# Substitutions in a minibinder against a copper-binding protein

The target is a four-helix bundle copper-binding protein from Rikenellaceae.

Target sequence: MIMEDNILSLLNSIYECQSACKYCFNACLEEERIDMMRRCIKRTVECAEICEHTASSLAYTGDFTHEVLSICIKACEECAAECRKHNHLHCMECAKSCSECAEACHDYMDEYRKIA

Starting binder sequence: MSELEEVAEKALAKFLKEFGYRALEAIISESDGNVNAYVKLEPLSGKPSSSFKYAQYIVKSPSGKRYSVAFSIRKNVIRKAEVHELIED

Computed backbone of the complex, before any changes:
């Protein structure tokens, strides 16, 4: 099966974000001040789960993929916003990946709307 | 100039120096605790990558507070700045 280049590019961004969120989630649990990381822990695990679902929906051309992409954008933006508040390398890398993923989802939805 | 605008301008100066850009047009303003940013960029040497999308800086305000400033960049334009006071560990 051959995927279109725009879908492959988006999937790569989503997988990078999912990986960064999972890594950041675990890294937050290892911080000495875990109490300061509670919101970041929640945002990263939720974002990773939403990214996984979004990638699945894109792959099988799910009927609700556009709604799922909208949710993915919101989750990534909120995760990035929370991670930006913490001066830890794993948070900064997560914020970067989530911001880029949200942009990729926006670009994909804009191209789809223009073609449809 | 507000504290948030000042930290955003400090971060912009760091960005321009780090990546070798000049600002052709720069609008940075604060409204209701949010920073609005629009900065047209001109590379000083060579072409910047079209895949460059994000940069983040930690800067200190005159009041001594530390802030995170993140820029979203597309097609040689900073189109967005996110400014947050750091949660100190």
């Amino acid at each position: 099966m051959i995927m279109e280049d725009n879908i492959l590019s988006l999937l790569n961004s989503i997988y990078e974000c999912q990986s960064a969120c999972k890594y950041c989630f675990n890294a937050c649990l290892e911080e000495e001040r875990i109490d300061m990381m509670r919101r970041c822990i929640k945002r990263t695990v939720e974002c990773a789960e939403i990214c996984e679902h979004t990638a699945s929906s894109l792959a099988y051309t799910g009927d609700f993929t556009h709604e799922v992409l909208s949710i993915c954008i919101k989750a990534c933006e909120e995760c990035a916003a929370e991670c930006r508040k913490h001066n830890h390398l794993h948070c900064m890398e997560c914020a970067k990946s989530c911001s880029e993923c949200a942009e990729a989802c926006h670009d994909y939805m804009d191209e789809y709307r223009k073609i449809a | 100039m507000s504290e948030l605008e000042e930290v955003a301008e400090k971060a912009l100066a760091k960005f321009l120096k780090e990546f070798g850009y000049r600002a052709l047009e720069a609008i940075i303003s604060e409204s209701d605790g949010n920073v609005n940013a629009y900065v047209k960029l001109e590379p000083l040497s060579g072409k910047p990558s079209s895949s460059f999308k994000y940069a983040q800086y930690i800067v200190k305000s005159p009041s001594g507070k530390r802030y995170s400033v993140a820029f979203s960049i597309r097609k040689n334009v900073i189109r967005k700045a996110e400014v947050h006071e750091l949660i100190e560990d």

All structures and changes in binding described here are computed predictions, not measurements.

## Mutant 1: Ile58Val, Glu88Gln

Binder Ile58, on strand 3, grazes target Asn87, and Glu88, in the binder's C-terminal loop, grazes target Met36. Our calculations indicate that the pair disfavors complex formation, so the starting design stays. Val58 lightly touches target Asn87 and Met92, and Gln88 stays near Met36. Contacts this similar do not explain the loss.

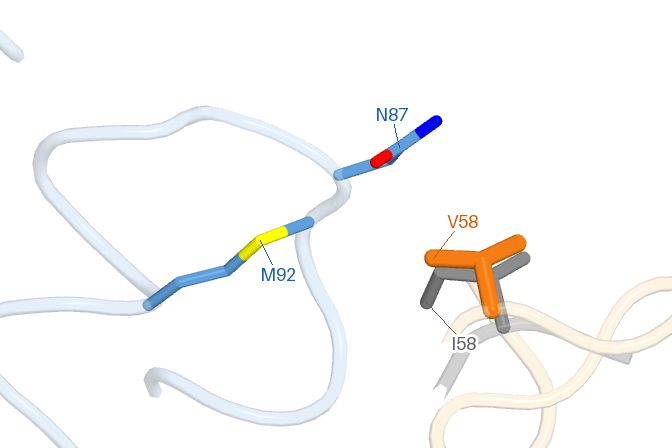
Ile58Val, with the old side chain in gray, the new one in orange, and target Asn87 and Met92 in blue. Throughout, dashed lines are the polar contacts of just the one model drawn; some don't hold up in repeat predictions, and the text doesn't count them.

## Mutant 2: Arg66Ser, Leu86Ile, Ile87Thr

Binder Arg66, on strand 4, brushes target Asn87. In the binder's terminal loop, Leu86 rests against target Lys85 and Asn87, while Ile87 lies against target Lys85 and His86 and shares a backbone hydrogen bond with Lys85. For this mutant, predicted binding deteriorates, and it is set aside.

Ser66 loses touch with the target, Ile86 reaches only Lys85, and Thr87 keeps only the backbone bond. Reduced side-chain packing along the loop is a likely cause.

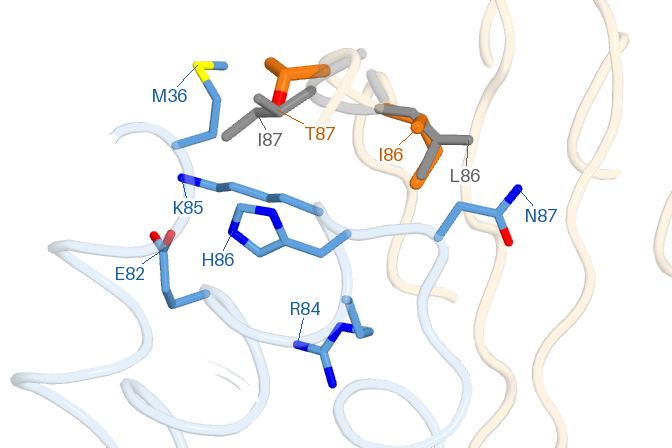
Leu86Ile and Ile87Thr, with target Met36, Glu82 and Arg84 through Asn87.

## Mutant 3: Ile73Val, Leu86Met

Binder Ile73, on strand 4, has no lasting target contact, while Leu86 meets target Lys85 and Asn87. With both substitutions in place, predicted binding is about the same as for the best design so far, which is retained.

Val73 stays off the target, and Met86 keeps both partners and adds target His86. Binder Gln56 trades target Met92 for Arg84, binder Ile58 settles against Asn87, and binder Arg79 loses its salt bridge to target Glu103. Flexible, nonpolar methionine seems a fair substitute for leucine.

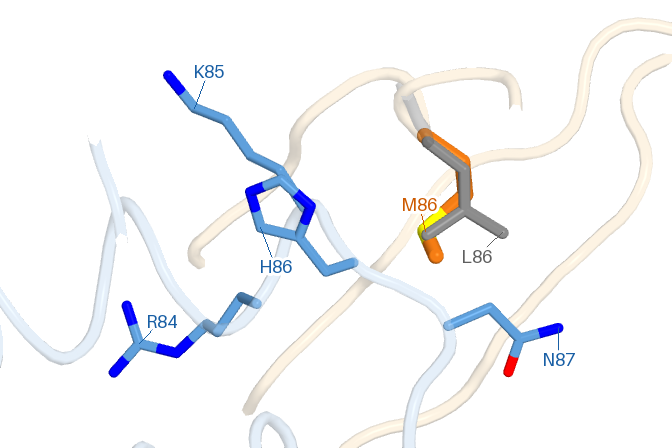
Leu86Met beside target Arg84, Lys85, His86 and Asn87.

## Mutant 4: Lys53His, Glu88Gln, Asp89Arg

Binder Lys53, on strand 3, skims target Glu100. Binder Glu88 skims target Met36, and the terminal Asp89 hydrogen-bonds to target His88. In this mutant, the modelled interaction is greatly weakened, and the starting design stays. No reliable bound arrangement emerges. The substitutions remove two negative charges from a tail near target Arg33, which may be unfavorable, but their effects cannot be separated.

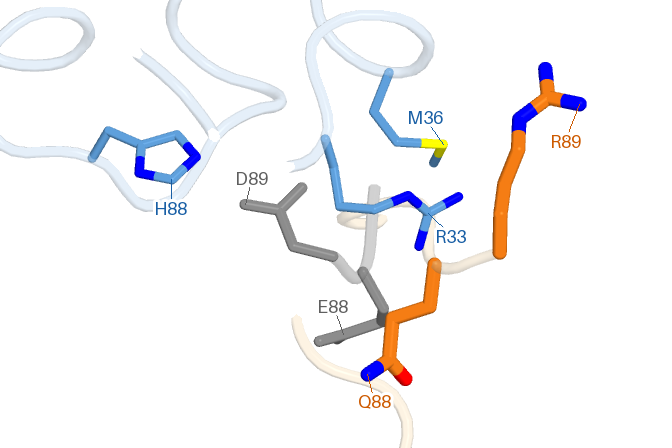
Asp89Arg and Glu88Gln laid onto the earlier design's pose, with target Arg33, Met36 and His88.

## Mutant 5: Arg66Ser, Glu82Trp, Leu86Arg

Binder Glu82, on strand 5, lies against target Arg84. Binder Arg66 brushes target Asn87, and Leu86 covers target Lys85 and Asn87. Our calculations indicate that these substitutions disfavor complex formation, and none is kept.

Trp82 still meets Arg84, but Ser66 makes no contact and Arg86 loses Lys85. Binder Ile87 also parts from target His86, and binder Asp89 from target His88. Placing a positive charge near Lys85 may loosen the whole loop.

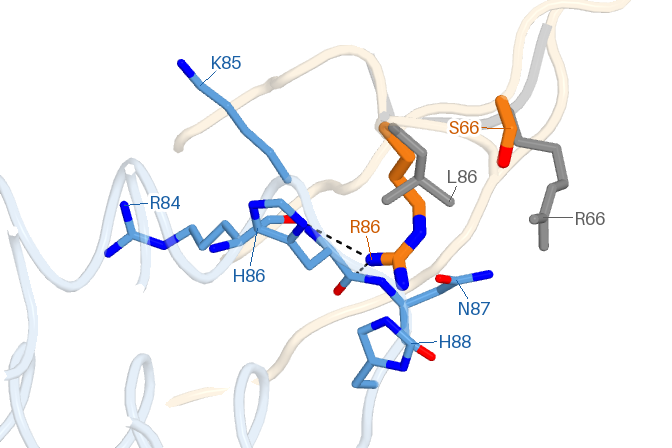
Leu86Arg and Arg66Ser, with target Arg84 through His88.

## Mutant 6: Arg74Lys, Asp89Asn

Binder Arg74, on strand 4, forms salt bridges with target Glu103 and Asp107, and binder Asp89 hydrogen-bonds to target His88. For this mutant, predicted binding improves, and it becomes the best design so far.

Lys74 keeps both salt bridges and also packs against Glu103. Asn89 only grazes target Arg33, Met36 and His88, and binder Arg79 gives up its bridge to Glu103. Lysine may fit the acidic patch more snugly, though removing the charge at position 89 could also contribute.

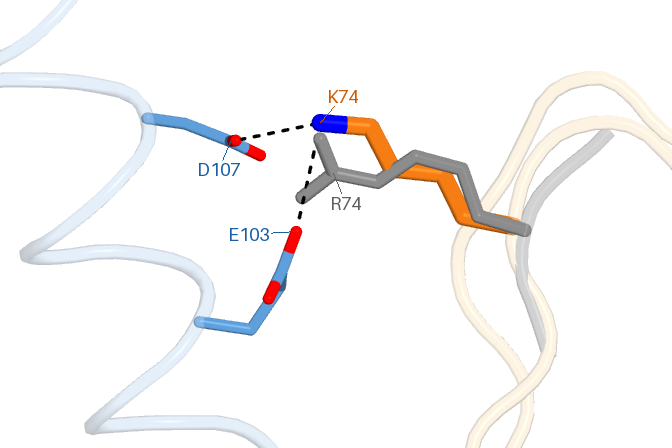
Arg74Lys with target Glu103 and Asp107.

## Mutant 7: Lys47Asn, Arg66Glu, Glu82Ser

Binder Lys47 sits in a loop off the interface, Arg66 brushes target Asn87, and Glu82 rests on target Arg84. With these substitutions in place, computed binding is about the same as for the best design so far, so they are not adopted. Ser82 both touches and hydrogen-bonds to Arg84, while Asn47 and Glu66 make no lasting contact. A negative charge at position 82 appears dispensable.

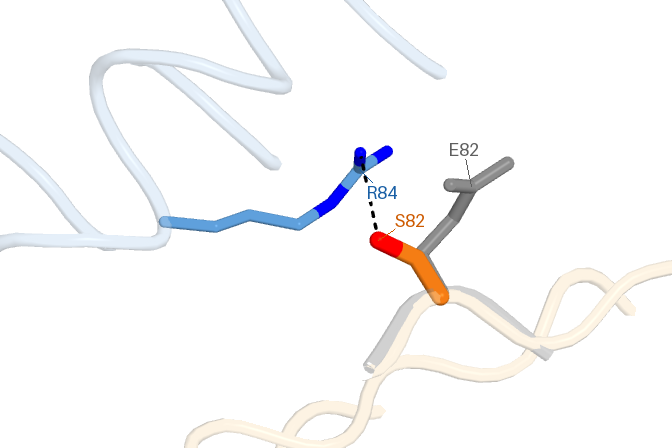
Glu82Ser beside target Arg84.

## Mutant 8: His84Tyr, Leu86Lys

Binder His84, on strand 5, lies against target Arg84 and Lys85, and binder Leu86 against target Lys85 and Asn87. In this mutant, the predicted interaction is much weaker, and the pair is dropped. The binder cannot be placed with confidence. The new lysine might repel target Lys85, or the larger tyrosine might crowd the same stretch.

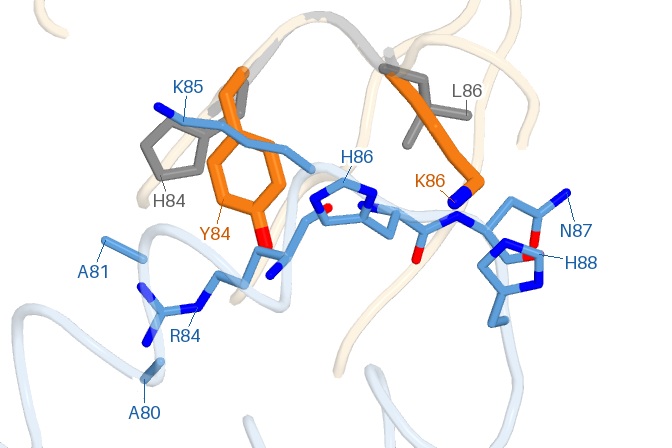
Leu86Lys and His84Tyr laid onto the earlier design's pose, with target Ala80, Ala81 and Arg84 through His88.

## Mutant 9: Phe52Leu, Gln56Asn, Glu85Ala

Binder Phe52, in a loop, covers target Ser99, Glu100 and Glu103. Binder Gln56, on strand 3, meets target Met92, while Glu85, on strand 5, has no regular partner. Our calculations indicate that the set strongly disfavors complex formation, and it is discarded. There is no dependable model of the new contacts, but shrinking two contacting side chains at once plausibly leaves too little packing against the target helix.

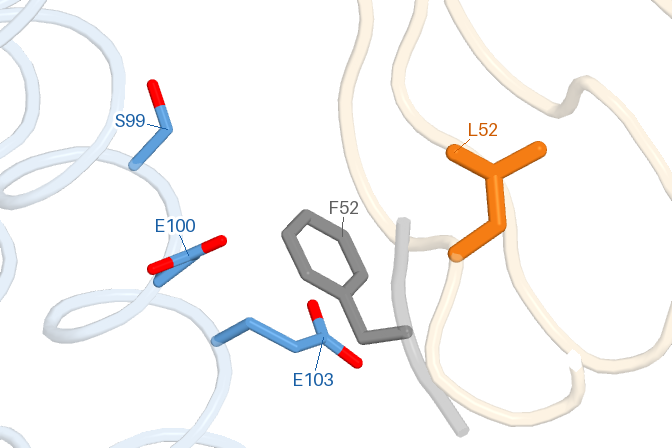
Phe52Leu laid onto the earlier design's pose, with target Ser99, Glu100 and Glu103.

## Mutant 10: Ser45Asp, Val77Lys, Glu82Tyr

Binder Ser45, in a loop, and Val77, on strand 5, make no lasting target contact, whereas Glu82 rests on target Arg84. For this mutant, predicted binding improves, and all three substitutions are carried forward.

Of the new residues, only Tyr82 touches the target, again at Arg84. An aromatic ring can lie favorably against arginine's flat, charged group, which is a plausible reason. The two added surface charges may also matter.

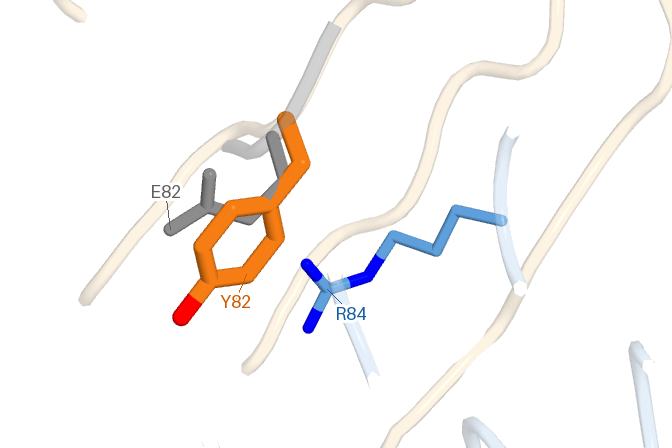
Glu82Tyr beside target Arg84.

## Mutant 11: Phe52His, Gln56Tyr, Leu86Phe

Binder Phe52 covers target Ser99, Glu100 and Glu103, Gln56 meets target Met92, and Leu86 now leans on target Asn87. With these substitutions in place, predicted binding is far weaker than for the best design so far, which stands. No convincing complex forms in the model. Rings at positions 56 and 86 may be too bulky, and histidine is a more polar cover than phenylalanine.

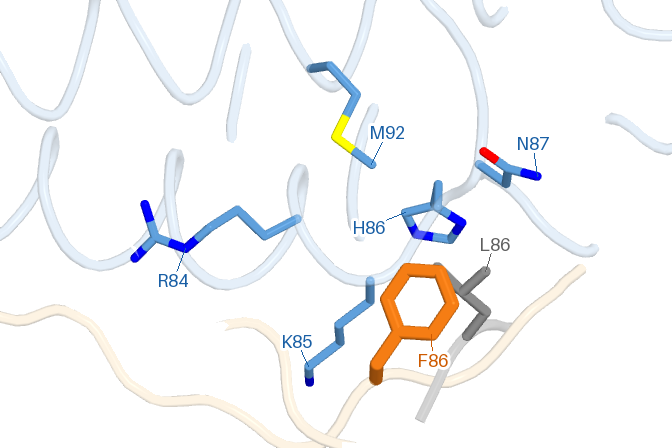
Leu86Phe with target Arg84 through Asn87 and Met92.

## Mutant 12: Ile58His, Ser68Glu

Binder Ile58 now sits against target Asn87 and Met92, and Ser68, on strand 4, hydrogen-bonds to the backbone of target Arg84. In this mutant, the computed interaction is sharply weakened, and neither substitution is kept. The bound position is uncertain. Glutamate may not fit where serine approaches the target backbone so closely, and histidine may disturb the packing near Met92.

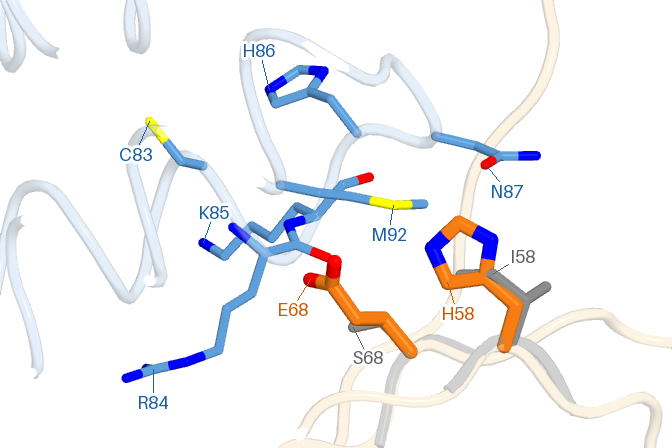
Ser68Glu and Ile58His laid onto the earlier design's pose, with target Cys83 through Asn87 and Met92.

## Mutant 13: Asn34Lys, Ser63Glu, Ile73Ala

Binder Asn34 on strand 2, Ser63 in a loop and Ile73 on strand 4 all lack persistent target contacts. Our calculations indicate that these substitutions favor complex formation, making this the best design so far.

The new residues do not engage the target either. Elsewhere, binder Gln56 gains packing against target Arg84 and a hydrogen bond to its backbone, binder Leu86 reaches target His86, and binder His84 leaves Arg84. A small adjustment of the binder's sheet could be responsible, but the contacts do not reveal which substitution matters.

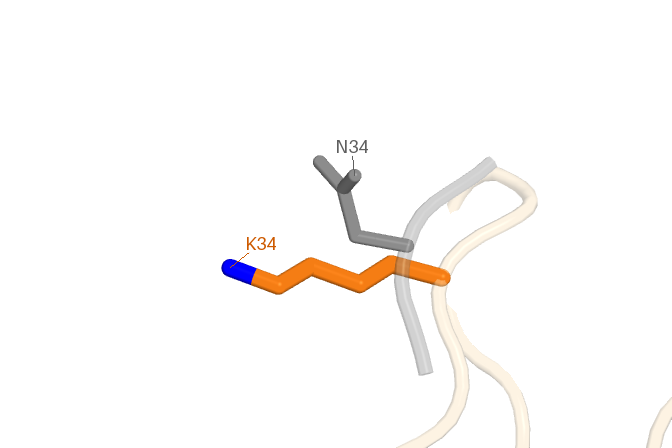
Asn34Lys, with no target residue close enough to be drawn.

## Mutant 14: Phe52Tyr, Tyr54His, Glu88Gln

Binder Tyr54, on strand 3, hydrogen-bonds to target Arg84 and lies across Ala95, Lys96 and Ser99. Binder Phe52 covers target Ser99, Glu100 and Glu103, and Glu88 grazes target Met36. For this mutant, predicted binding deteriorates greatly, and it is set aside.

All three new residues keep their predecessors' partners, although binder Lys80 loses a salt bridge to target Glu77. The contacts hardly explain so large a drop. Histidine's smaller ring may fill the Tyr54 site less well.

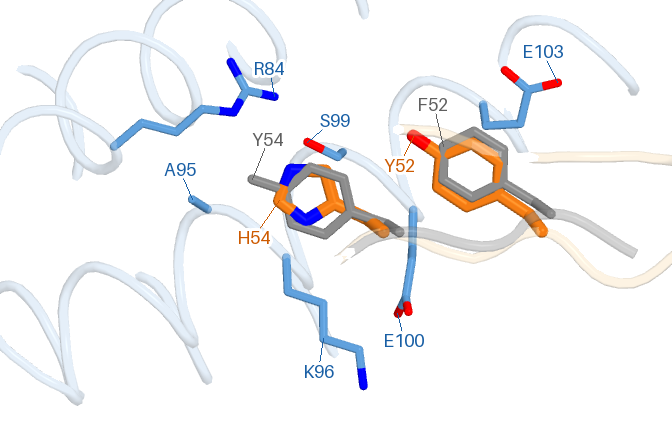
Tyr54His and Phe52Tyr, with target Arg84, Ala95, Lys96, Ser99, Glu100 and Glu103.

## Mutant 15: Phe52Leu, Lys80Gly, Glu88Lys

Binder Phe52 spans target Ser99, Glu100 and Glu103. Binder Lys80, on strand 5, pairs with target Glu77, and Glu88 skims target Met36. With these substitutions in place, predicted binding is weaker than for the best design so far, which is retained.

Leu52 no longer reaches Ser99, Gly80 loses the salt bridge, and Lys88 still skims Met36. Either lost contact could account for the decline, and glycine may also destabilize the strand.

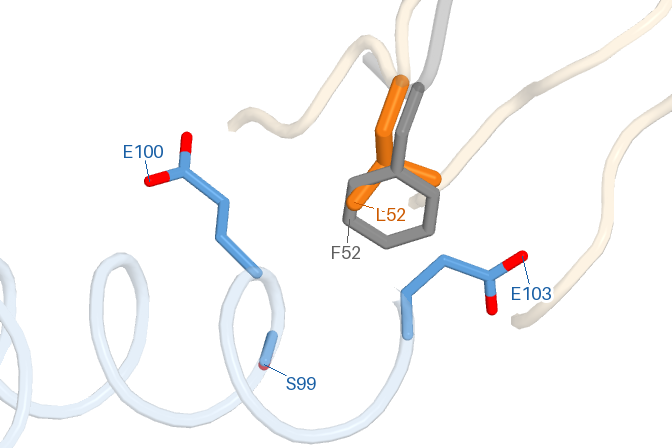
Phe52Leu with target Ser99, Glu100 and Glu103.

## Mutant 16: Tyr82Gln, Leu86Gln

Binder Tyr82 rests on target Arg84, and binder Leu86 on target His86 and Asn87. In this mutant, the modelled interaction is greatly weakened, and the pair is dropped. Gln82 still meets Arg84, but Gln86 keeps only Asn87, and binder Ile87 also loses target His86. Polar amides probably make poor replacements for the packing surfaces of the ring and the leucine.

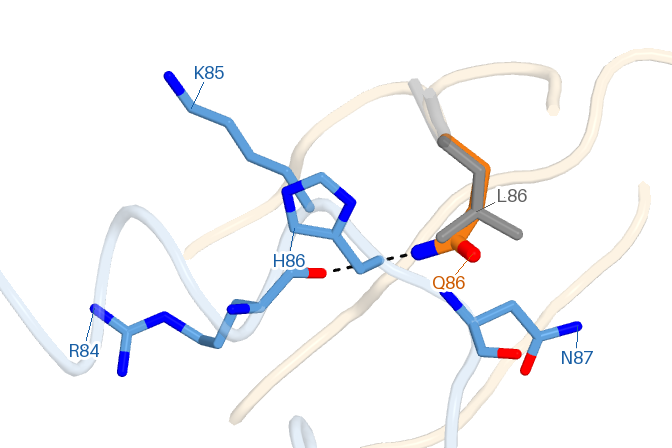
Leu86Gln beside target Arg84, Lys85, His86 and Asn87.

## Mutant 17: Tyr54Leu, Leu86Val

Binder Tyr54 links target Arg84 with Ala95, Lys96 and Ser99, while binder Leu86 contacts target His86 and Asn87. Our calculations indicate that the pair strongly disfavors complex formation, and it is not kept. No trustworthy arrangement is found. Leucine cannot make tyrosine's side-chain hydrogen bond, and valine may be too short for the target loop.

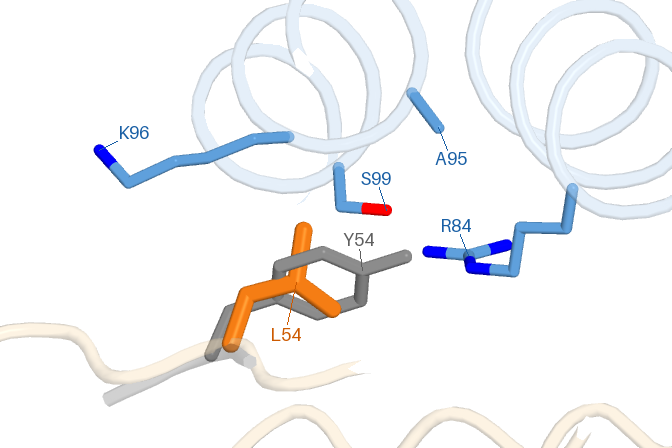
Tyr54Leu with target Arg84, Ala95, Lys96 and Ser99.

## Mutant 18: Tyr54Ile, Ser68Glu

Binder Tyr54 and Ser68 both hydrogen-bond to target Arg84, and the tyrosine also covers target Ala95, Lys96 and Ser99. For this mutant, predicted binding deteriorates severely, leaving the best design so far unchanged. The model yields no reliable contacts. Disrupting both bonds to Arg84 is a likely cause, though neither substitution is tested alone.

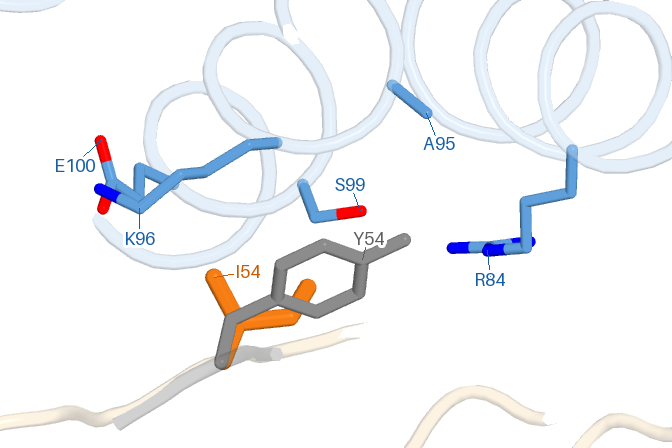
Tyr54Ile laid onto the earlier design's pose, with target Arg84, Ala95, Lys96, Ser99 and Glu100.

## The best design and what the predictions favor

The best design overall is mutant 13, which carries Asn34Lys, Ser45Asp, Ser63Glu, Ile73Ala, Arg74Lys, Val77Lys, Glu82Tyr and Asp89Asn. Its predicted binding is far better than the starting design's, and its interface is modelled with confidence.

Final binder sequence: MSELEEVAEKALAKFLKEFGYRALEAIISESDGKVNAYVKLEPLDGKPSSSFKYAQYIVKSPEGKRYSVAFSAKKNKIRKAYVHELIEN

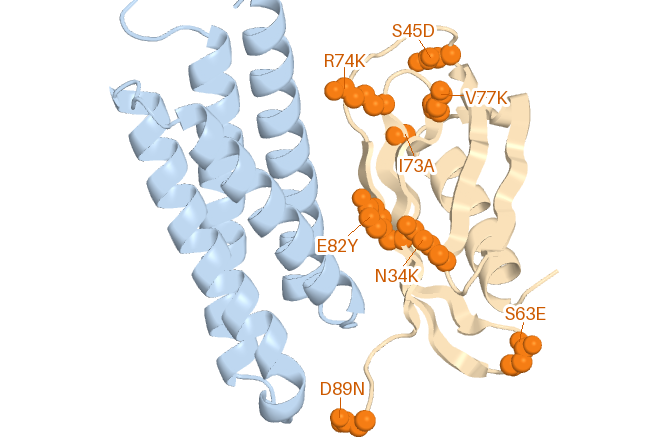
The final complex, with the target in pale blue, the binder in pale orange and side chains that differ from the start as orange spheres.

The predictions favor a binder that surrounds target Arg84, with hydrogen bonds from Tyr54, Gln56 and a small Ser68, and packing from Tyr82. They also favor the aromatic rings of binder Phe52 and Tyr54 along the target helix from Ala95 to Glu103. Positive side chains suit the acidic patches, with binder Lys74 at target Glu103 and Asp107, and binder Lys80 at target Glu77. Target Lys85 through Asn87 is best matched by nonpolar binder Ile58, Leu86 and Ile87, the last adding a backbone hydrogen bond. Methionine appears tolerated at position 86.

Because substitutions always come in groups, what to avoid is inferred from combinations. The predictions disfavor binders that replace Phe52 or Tyr54, put glutamate at 68 or glycine at 80, or give position 86 a charged, polar, aromatic or beta-branched side chain.